The starting design is an 83-residue minibinder that lays its second and third helices against the archaeal UPF0201 protein Mpt1_c12220.

Target sequence: MVSVQITCPVYPSEDPEKVKDAILNIFPGASLETDDRWIRGEADTDKFYKLIRKQKILDSTRSMMFKGARGGRITLHLNKQVAVVGKISFTEPRTILGTITVTIECDDPEVLIDSIAPRTVDGEEV

Starting binder sequence: SAEMRRELAEIQALADEIERMLDSGDADLAEIKRKLYELRQRLESFAFRADELDDKALDDAIIALFKRLEAFTGRYHEMEAQQ

Predicted complex (target, then binder):
């Protein structure tokens, strides 16, 4: 079973609708709710899967997914500003404006990572 | 395209100008704020138009500029807090 949760802070200087739109650019099926300066919701990885291929960042995504894996959970942090323009950039957990935090619960992280971000040879999936 | 490369160079020049203003130590904070807004708008507009090109090098440059913008914003807030 695979469960995807999104959390993202909305700071006073930020437009909440713009932050929601940034998340939806990467996770368009997400069911998002805003609660006291936080956006939270459930999502899937369908668009994320396509975007990492379009941007040609499978190797770095794979690396970040493994680095973020702990037990049956994978945690990723995406740049909020880059997401505004429909692109993925992995970032530090502690940025000035916070991050789009993606938490993936799964039975076998290695199998899931191989499915989403497989190894590549000369830039091609194997 | 030559036009897209020229526009990217202009955006990079604006980022460089903001960096110089931040580095100067006596720059007008209101002017820095206006230029940060301008950089964000130009970068977002450029990024949306460039998306059609599917160009990794261009994508990398755009992402690098967004990271610079985030860093500049942080430096601006630090300077604002000190005044």
């Amino acid at each position: 079973m695979v469960s995807v949760q999104i959390t993202c802070p909305v700071y006073p200087s930020e437009d909440p609708e713009k932050v929601k739109d940034a998340i939806l650019n990467i996770f368009p099926g997400a069911s998002l709710e805003t609660d006291d300066r936080w956006i939270r919701g459930e999502a899937d990885t369908d668009k994320f899967y396509k975007l990492i291929r379009k941007q040609k960042i499978l190797d770095s995504t794979r690396s970040m997914m493994f680095k973020g894996a702990r037990g049956g959970r994978i945690t990723l942090h995406l740049n909020k500003q880059v997401a505004v323009v429909g692109k993925i950039s992995f970032t530090e957990p502690r940025t000035i404006l916070g991050t789009i935090t993606v938490t993936i619960e799964c039975d076998d992280p290695e199998v899931l990572i191989d499915s989403i971000a497989p190894r590549t040879v000369d830039g091609e999936e194997v | 395209s030559a036009e897209m490369r020229r526009e990217l160079a202009e955006i990079q020049a604006l980022a460089d100008e903001i960096e110089r203003m931040l580095d100067s130590g006596d720059a007008d904070l209101a002017e820095i704020k206006r230029k940060l807004y301008e950089l964000r708008q130009r970068l977002e507009s450029f990024a949306f138009r460039a998306d059609e090109l599917d160009d990794k090098a261009l994508d990398d440059a755009i992402i690098a500029l967004f990271k610079r913008l985030e860093a500049f914003t942080g430096r601006y807030h630090e300077m604002e807090a000190q005044q």

From helix 2, the binder's E44 forms a salt bridge with target K18, D51 pairs with target K54 and K87, and A47 and F48 rest against target V85. From helix 3, D59 also pairs with target K87, I63 and F66 meet the target helix bearing Q81, V82 and V85, and E70 hydrogen-bonds to target N79.

All structures here are computed models, and the binding outcomes are predicted from them rather than measured. Each variant edits the current lead, which at first is the starting design.

Do K67Y and E70M together weaken binding?

Prediction: Yes, greatly. In helix 3, K67 only grazes target N79, S89 and F90, while E70 hydrogen-bonds to N79. The edits replace these charged side chains with greasier ones, but the variant cannot be placed reliably on the target, so the cause is unclear.

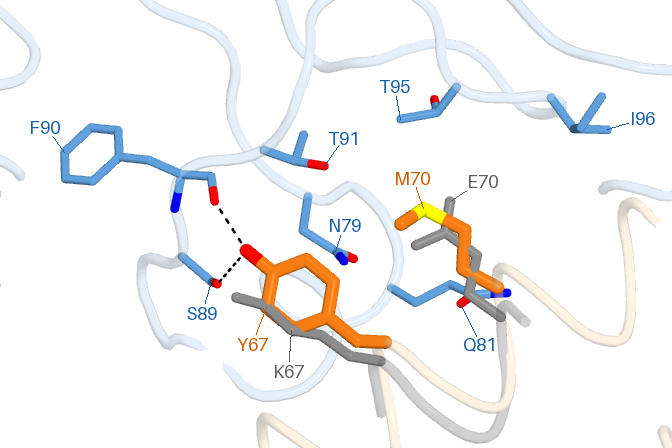
E70M and K67Y near target N79, Q81, S89 and T91, with old side chains gray, new ones orange and target residues blue. Dashes in these pictures mark polar contacts in a single prediction; the text follows the consensus of the predictions, so the two can differ.

How do E44G and I63F alter the way the binder recognises the target?

Prediction: Recognition worsens sharply, and no dependable binding arrangement emerges. Glycine removes the helix 2 side chain that pairs with target K18 and lies against V84 and V85. In helix 3, phenylalanine may be too bulky for I63's place beside target V82. Either edit could be responsible.

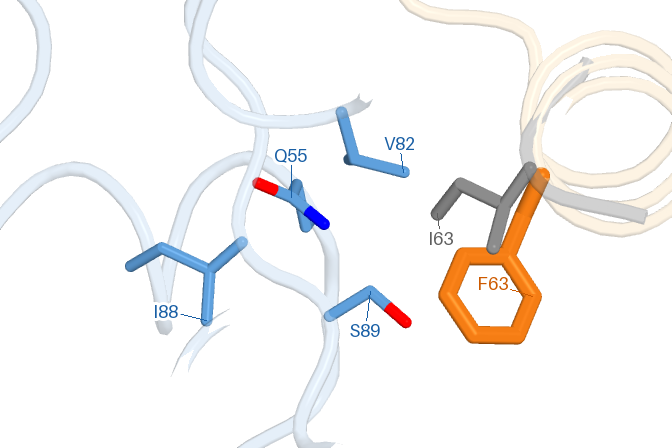
I63F, overlaid on the earlier design's pose, near target Q55, V82, I88 and S89.

Suppose you need a binder at least as good as the current lead. Does the variant with K67Y and H77W clear that bar?

Prediction: Yes, and surpasses it. Where lysine made glancing contact, Y67 settles against target N79, S89 and T91 and hydrogen-bonds to S89. Further along helix 3, H77 had no lasting contact, whereas W77 reaches target S13, I96 and L97. Both rings plausibly help by covering more surface, and both edits are carried forward. The earlier setback with K67Y may therefore reflect E70M or the absence of W77.

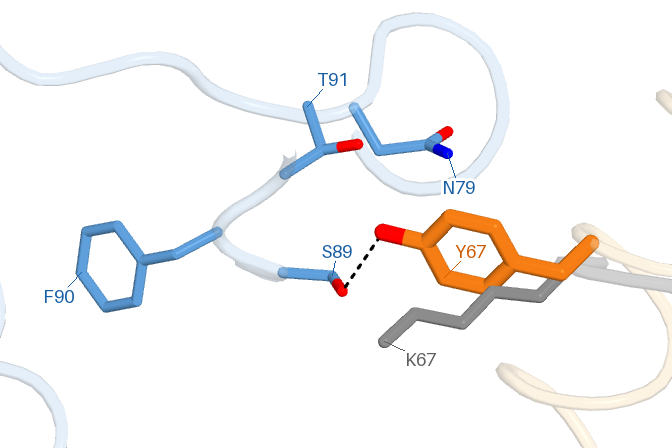
K67Y beside target N79, S89, F90 and T91.

Should E44V and D59N go into an affinity-maturation round?

Prediction: No; they seem to undermine binding severely. E44 in helix 2 pairs with target K18, and D59 in helix 3 with target K87. Neither valine nor asparagine carries the charge for a salt bridge, which may be why the modelled complex becomes uncertain.

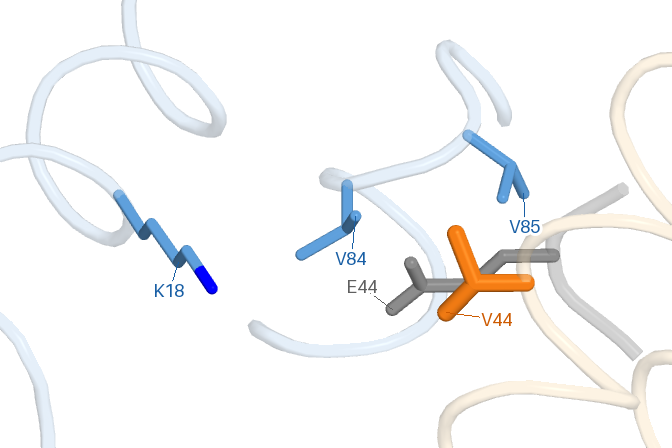
E44V near target K18, V84 and V85.

Does combining F48K with E70L favour or disfavour binding?

Prediction: It strongly favours binding. In helix 2, K48 keeps phenylalanine's contact with target V85, presumably through its hydrocarbon stem. E70 only skims the target in the current lead, but L70 nestles against target I96 and L97, and the binder's T73 gains contact with I96. A better match to this nonpolar patch is a likely explanation, though K48 may contribute. Both edits join the lead.

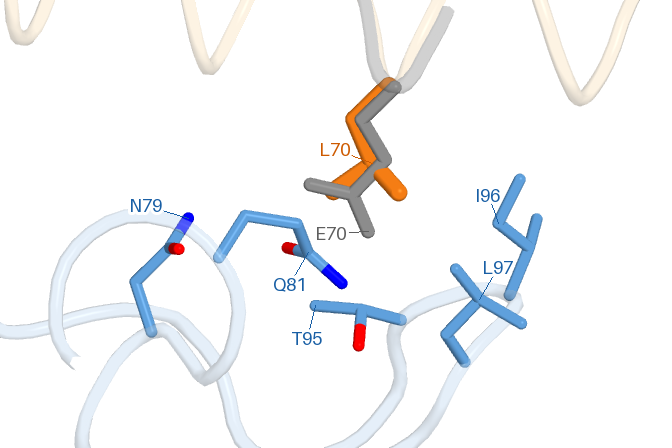
E70L among target N79, Q81, T95, I96 and L97.

Do S45D and T73I weaken binding?

Prediction: Yes, they do. Position 45 in helix 2 makes no sustained contact as serine or aspartate, and position 73 in helix 3 touches target I96 as threonine or isoleucine. The contacts leave the decline unexplained.

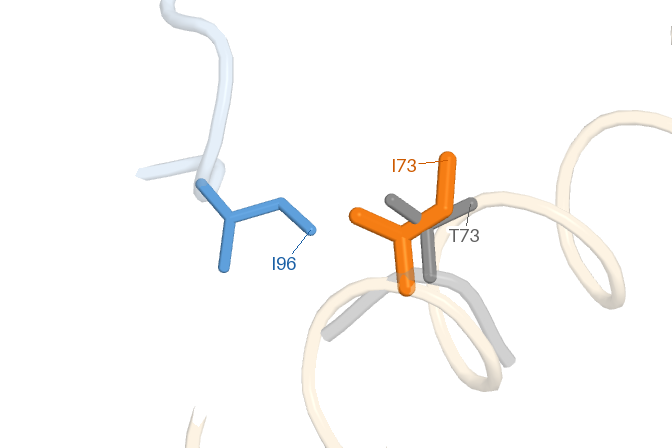
T73I beside target I96.

What do K56H and F66W do to recognition of the target?

Prediction: Recognition becomes much worse, with no trustworthy placement of the binder. Both edits are in helix 3, where the binder's K56 touches the target's own K56 and F66 fits against target Q81, V82 and V85. Tryptophan's larger ring may not fit there, although the histidine could also matter.

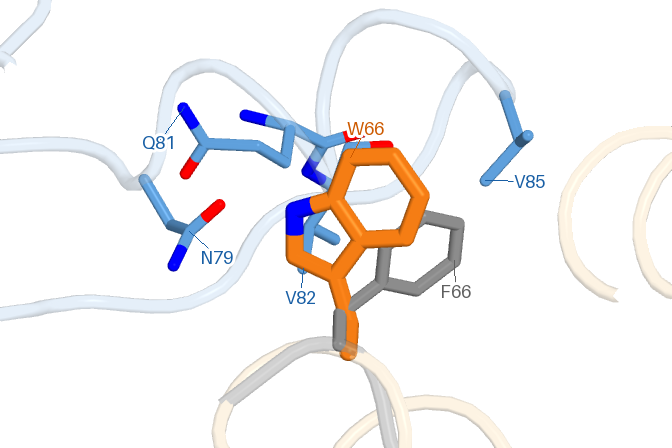
F66W, overlaid on the earlier design's pose, near target N79, Q81, V82 and V85.

Is the variant with A47G and G74D at least as good as the current lead?

Prediction: Yes, it roughly matches it. Removing A47's methyl group from helix 2 loosens contact with target V85, and the binder's E44 loses touch with V85 too. In helix 3, D74 leans on target I96, which glycine only brushed. These shifts may cancel, or may each matter little. The lead stays unchanged.

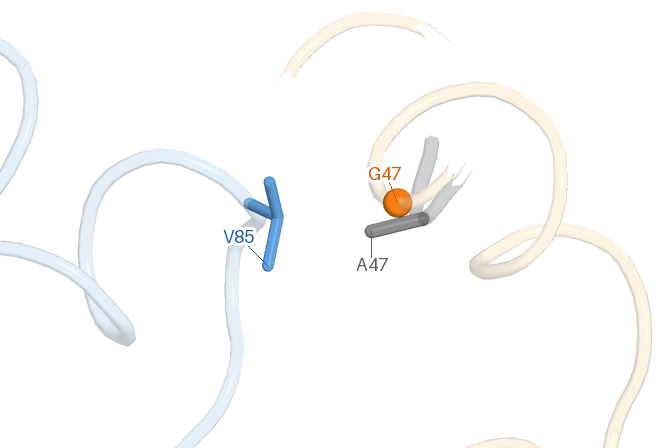
A47G beside target V85.

Do D51R and I63V belong in an affinity-maturation round?

Prediction: No; they appear to damage binding badly, and the binder finds no convincing position. D51 in helix 2 forms salt bridges with target K54 and K87, plus a backbone hydrogen bond to K54. Arginine would bring positive charge to those lysines, probably causing repulsion. Valine also shortens the helix 3 side chain that meets target V82 and S89.

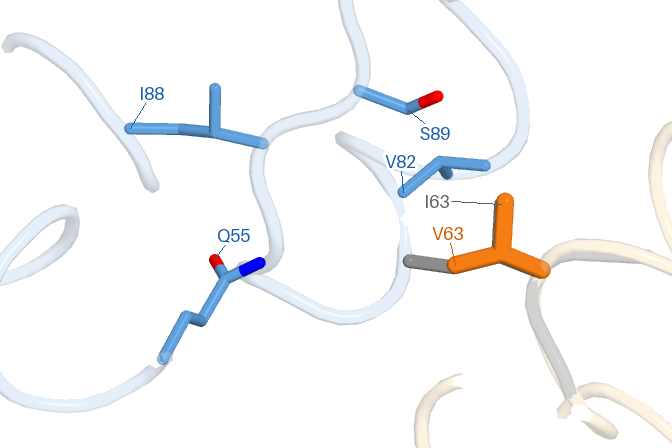
I63V, overlaid on the earlier design's pose, near target Q55, V82, I88 and S89.

Is binding favoured or disfavoured by A47G with L53Y?

Prediction: It is favoured. G47 again makes only faint contact with target V85, and the binder's E44 again loses V85. Position 53, in the loop between helices 2 and 3, has no persistent target contact as leucine or tyrosine. The contacts do not account for the gain, though the contrast with A47G plus G74D hints that the accompanying edit matters. A47G and L53Y both enter the lead.

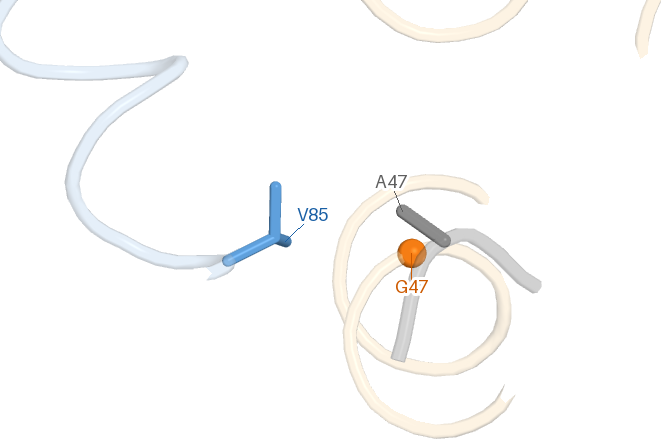
A47G next to target V85.

Does pairing D51Q with I62A weaken binding?

Prediction: Yes, severely, and the model cannot settle on an interface. Glutamine is polar but neutral, so it cannot replace D51's salt bridges with target K54 and K87. Like the arginine result, this suggests a need for negative charge. However, I62 only lightly touches target V85 and K87 and may support helix 3 within the binder, so shrinking it could also be costly.

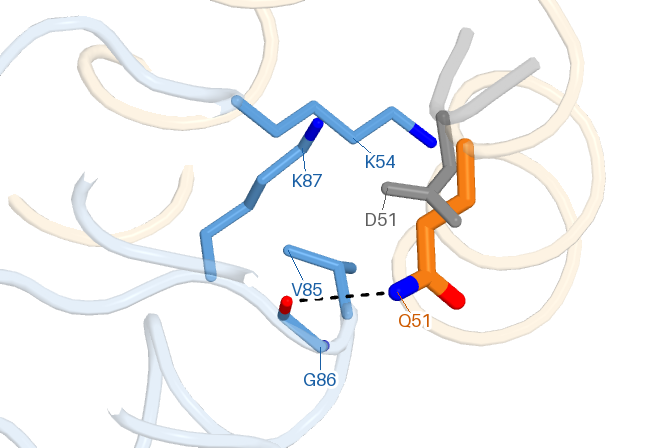
D51Q near target K54, V85, G86 and K87.

How does recognition change with E44H and Y67F?

Prediction: It deteriorates greatly. H44 still touches target V84 but loses the salt bridge to K18. F67 stays against target N79 and T91, but without tyrosine's hydroxyl it loses the hydrogen bonds to N79, S89 and the F90 backbone, along with its packing against S89. The binder's R40 also moves away from the like-charged K18, yet any relief seems outweighed by the lost polar bonds.

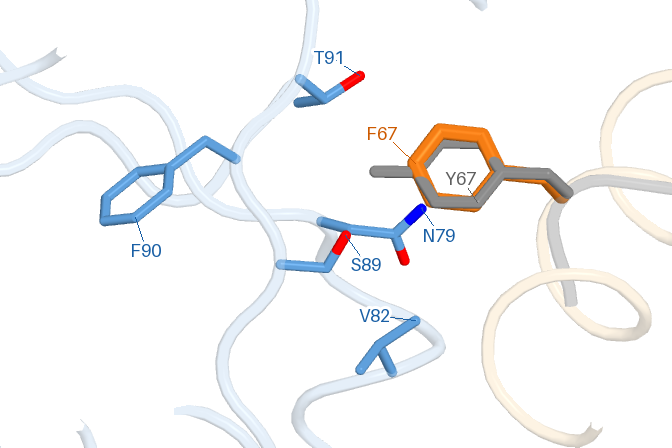
Y67F among target N79, V82, S89, F90 and T91.

Does the variant with F66L and G74D reach the standard of the current lead?

Prediction: No, it falls far short. L66 keeps target Q81 and V82 but no longer reaches V85. D74 again meets target I96, while the binder's Y67 loses T91 and its T73 loses I96. Since G74D appeared in a neutral variant on an earlier lead, the smaller side chain at 66 is the likelier cause.

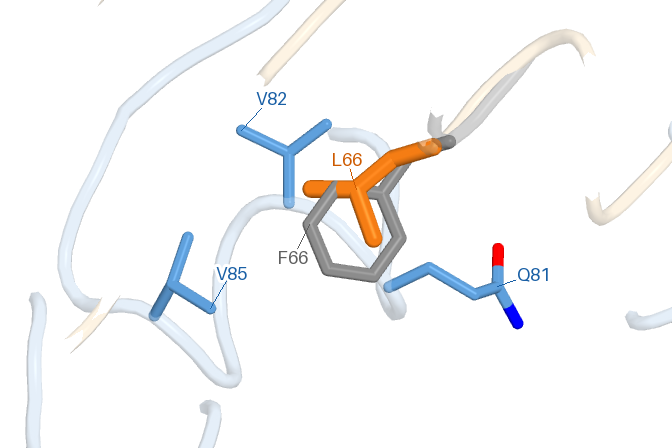
F66L against target Q81, V82 and V85.

Should F66P and Y67R be taken into affinity maturation?

Prediction: No; they seem to harm binding greatly, leaving no credible model of the complex. Proline removes the ring that covers target Q81, V82 and V85 and may kink helix 3. Flexible, charged arginine is also unlikely to reproduce tyrosine's packing and hydrogen bonds around target N79 and S89.

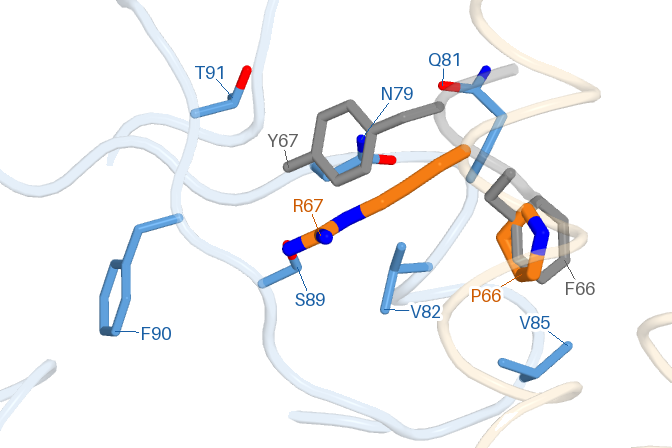
Y67R and F66P near target N79, Q81, V82, V85, S89 and T91.

Do K48Y and F66T favour or disfavour binding?

Prediction: They strongly disfavour it, and the binder's position becomes doubtful. K48 lies along target V84 and V85, at a position that held an aromatic ring in the starting design. Suspicion thus falls more on threonine, which is small and polar and probably cannot span target Q81, V82 and V85 as F66 does.

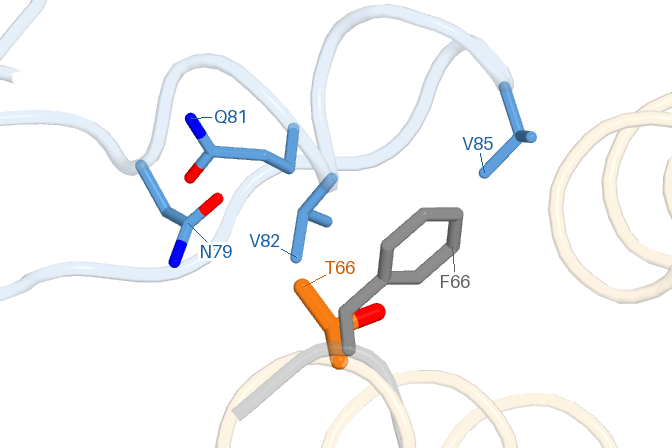
F66T, overlaid on the earlier design's pose, near target N79, Q81, V82 and V85.

Is binding weakened by L43K and I62V?

Prediction: Yes, greatly, with no well-defined complex. L43 in helix 2 only skirts target V85, as I62 in helix 3 does V85 and K87. Such light contacts explain little. These nonpolar residues may instead brace the binder's helices, which added charge or lost bulk could disturb.

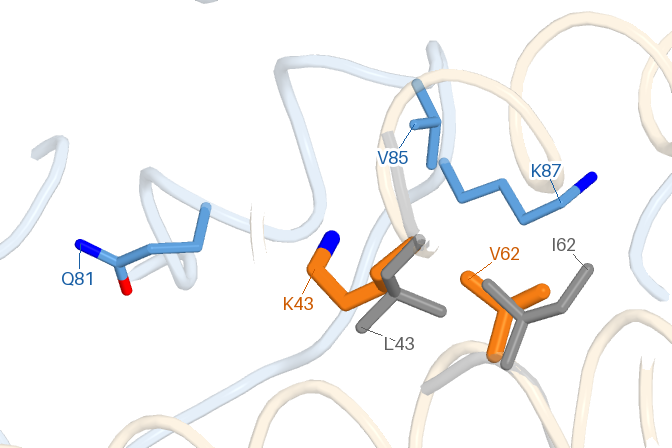
L43K and I62V, overlaid on the earlier design's pose, near target Q81, V85 and K87.

How do L43Q and D54N affect the binder's recognition of the target?

Prediction: Recognition worsens considerably, although the contacts look alike. Q43 grazes target V85 as leucine did, and the binder's loop residue N54 touches target K54 as aspartate did. Losing negative charge near that lysine, or putting a polar group where leucine may brace the fold, could be the reason.

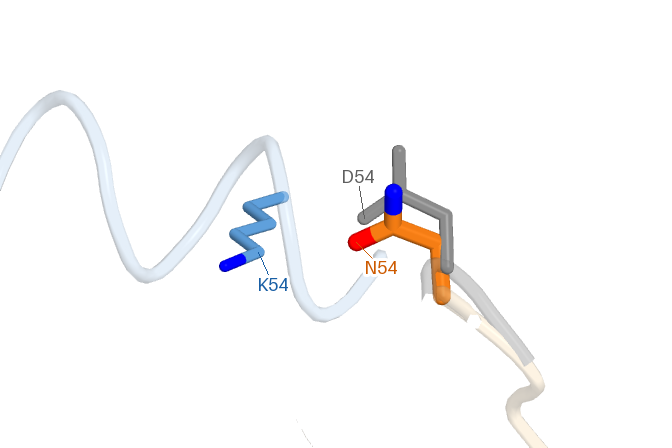
D54N beside target K54.

The best design overall carries A47G, F48K, L53Y, K67Y, E70L and H77W. It is predicted to bind far better than the starting design, and its interface is modelled with confidence.

Final binder sequence: SAEMRRELAEIQALADEIERMLDSGDADLAEIKRKLYELRQRLESFGKRADEYDDKALDDAIIALFYRLLAFTGRYWEMEAQQ

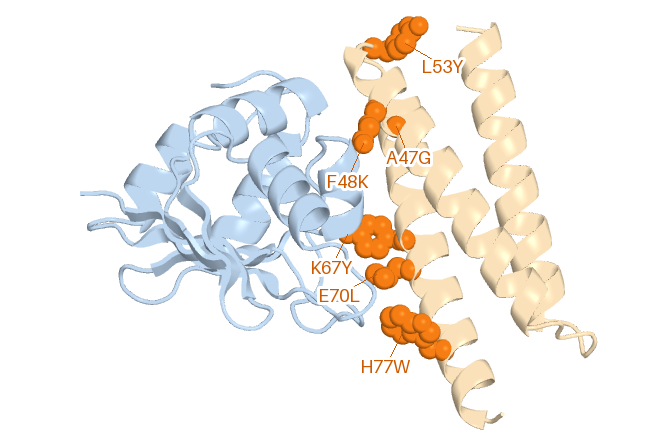
The whole final complex, with the target pale blue, the binder pale orange and side chains that differ from the start as orange spheres.

Because edits came in pairs, the preferences at individual positions are inferences. For this target, the predictions favour a nonpolar centre supported by charge pairs. Binder F66 covers target Q81, V82 and V85, with I63 against V82 and K48 along V84 and V85. Acidic E44 answers target K18, while D51 and D59 answer the K54 and K87 pair, with D54 nearby. Position 67 suits tyrosine, whose ring and hydroxyl engage the target loop around N79 and S89 to T91. Nonpolar L70 and W77, joined by T73, cover target I96 or its neighbour L97.

The predictions argue against neutralising or reversing those acids, removing the hydroxyl at 67, resizing F66 or I63, making L43 polar, or trimming I62. Added greasiness alone is no guarantee: the variants with M70 and I73 are both predicted to bind worse than the designs they came from.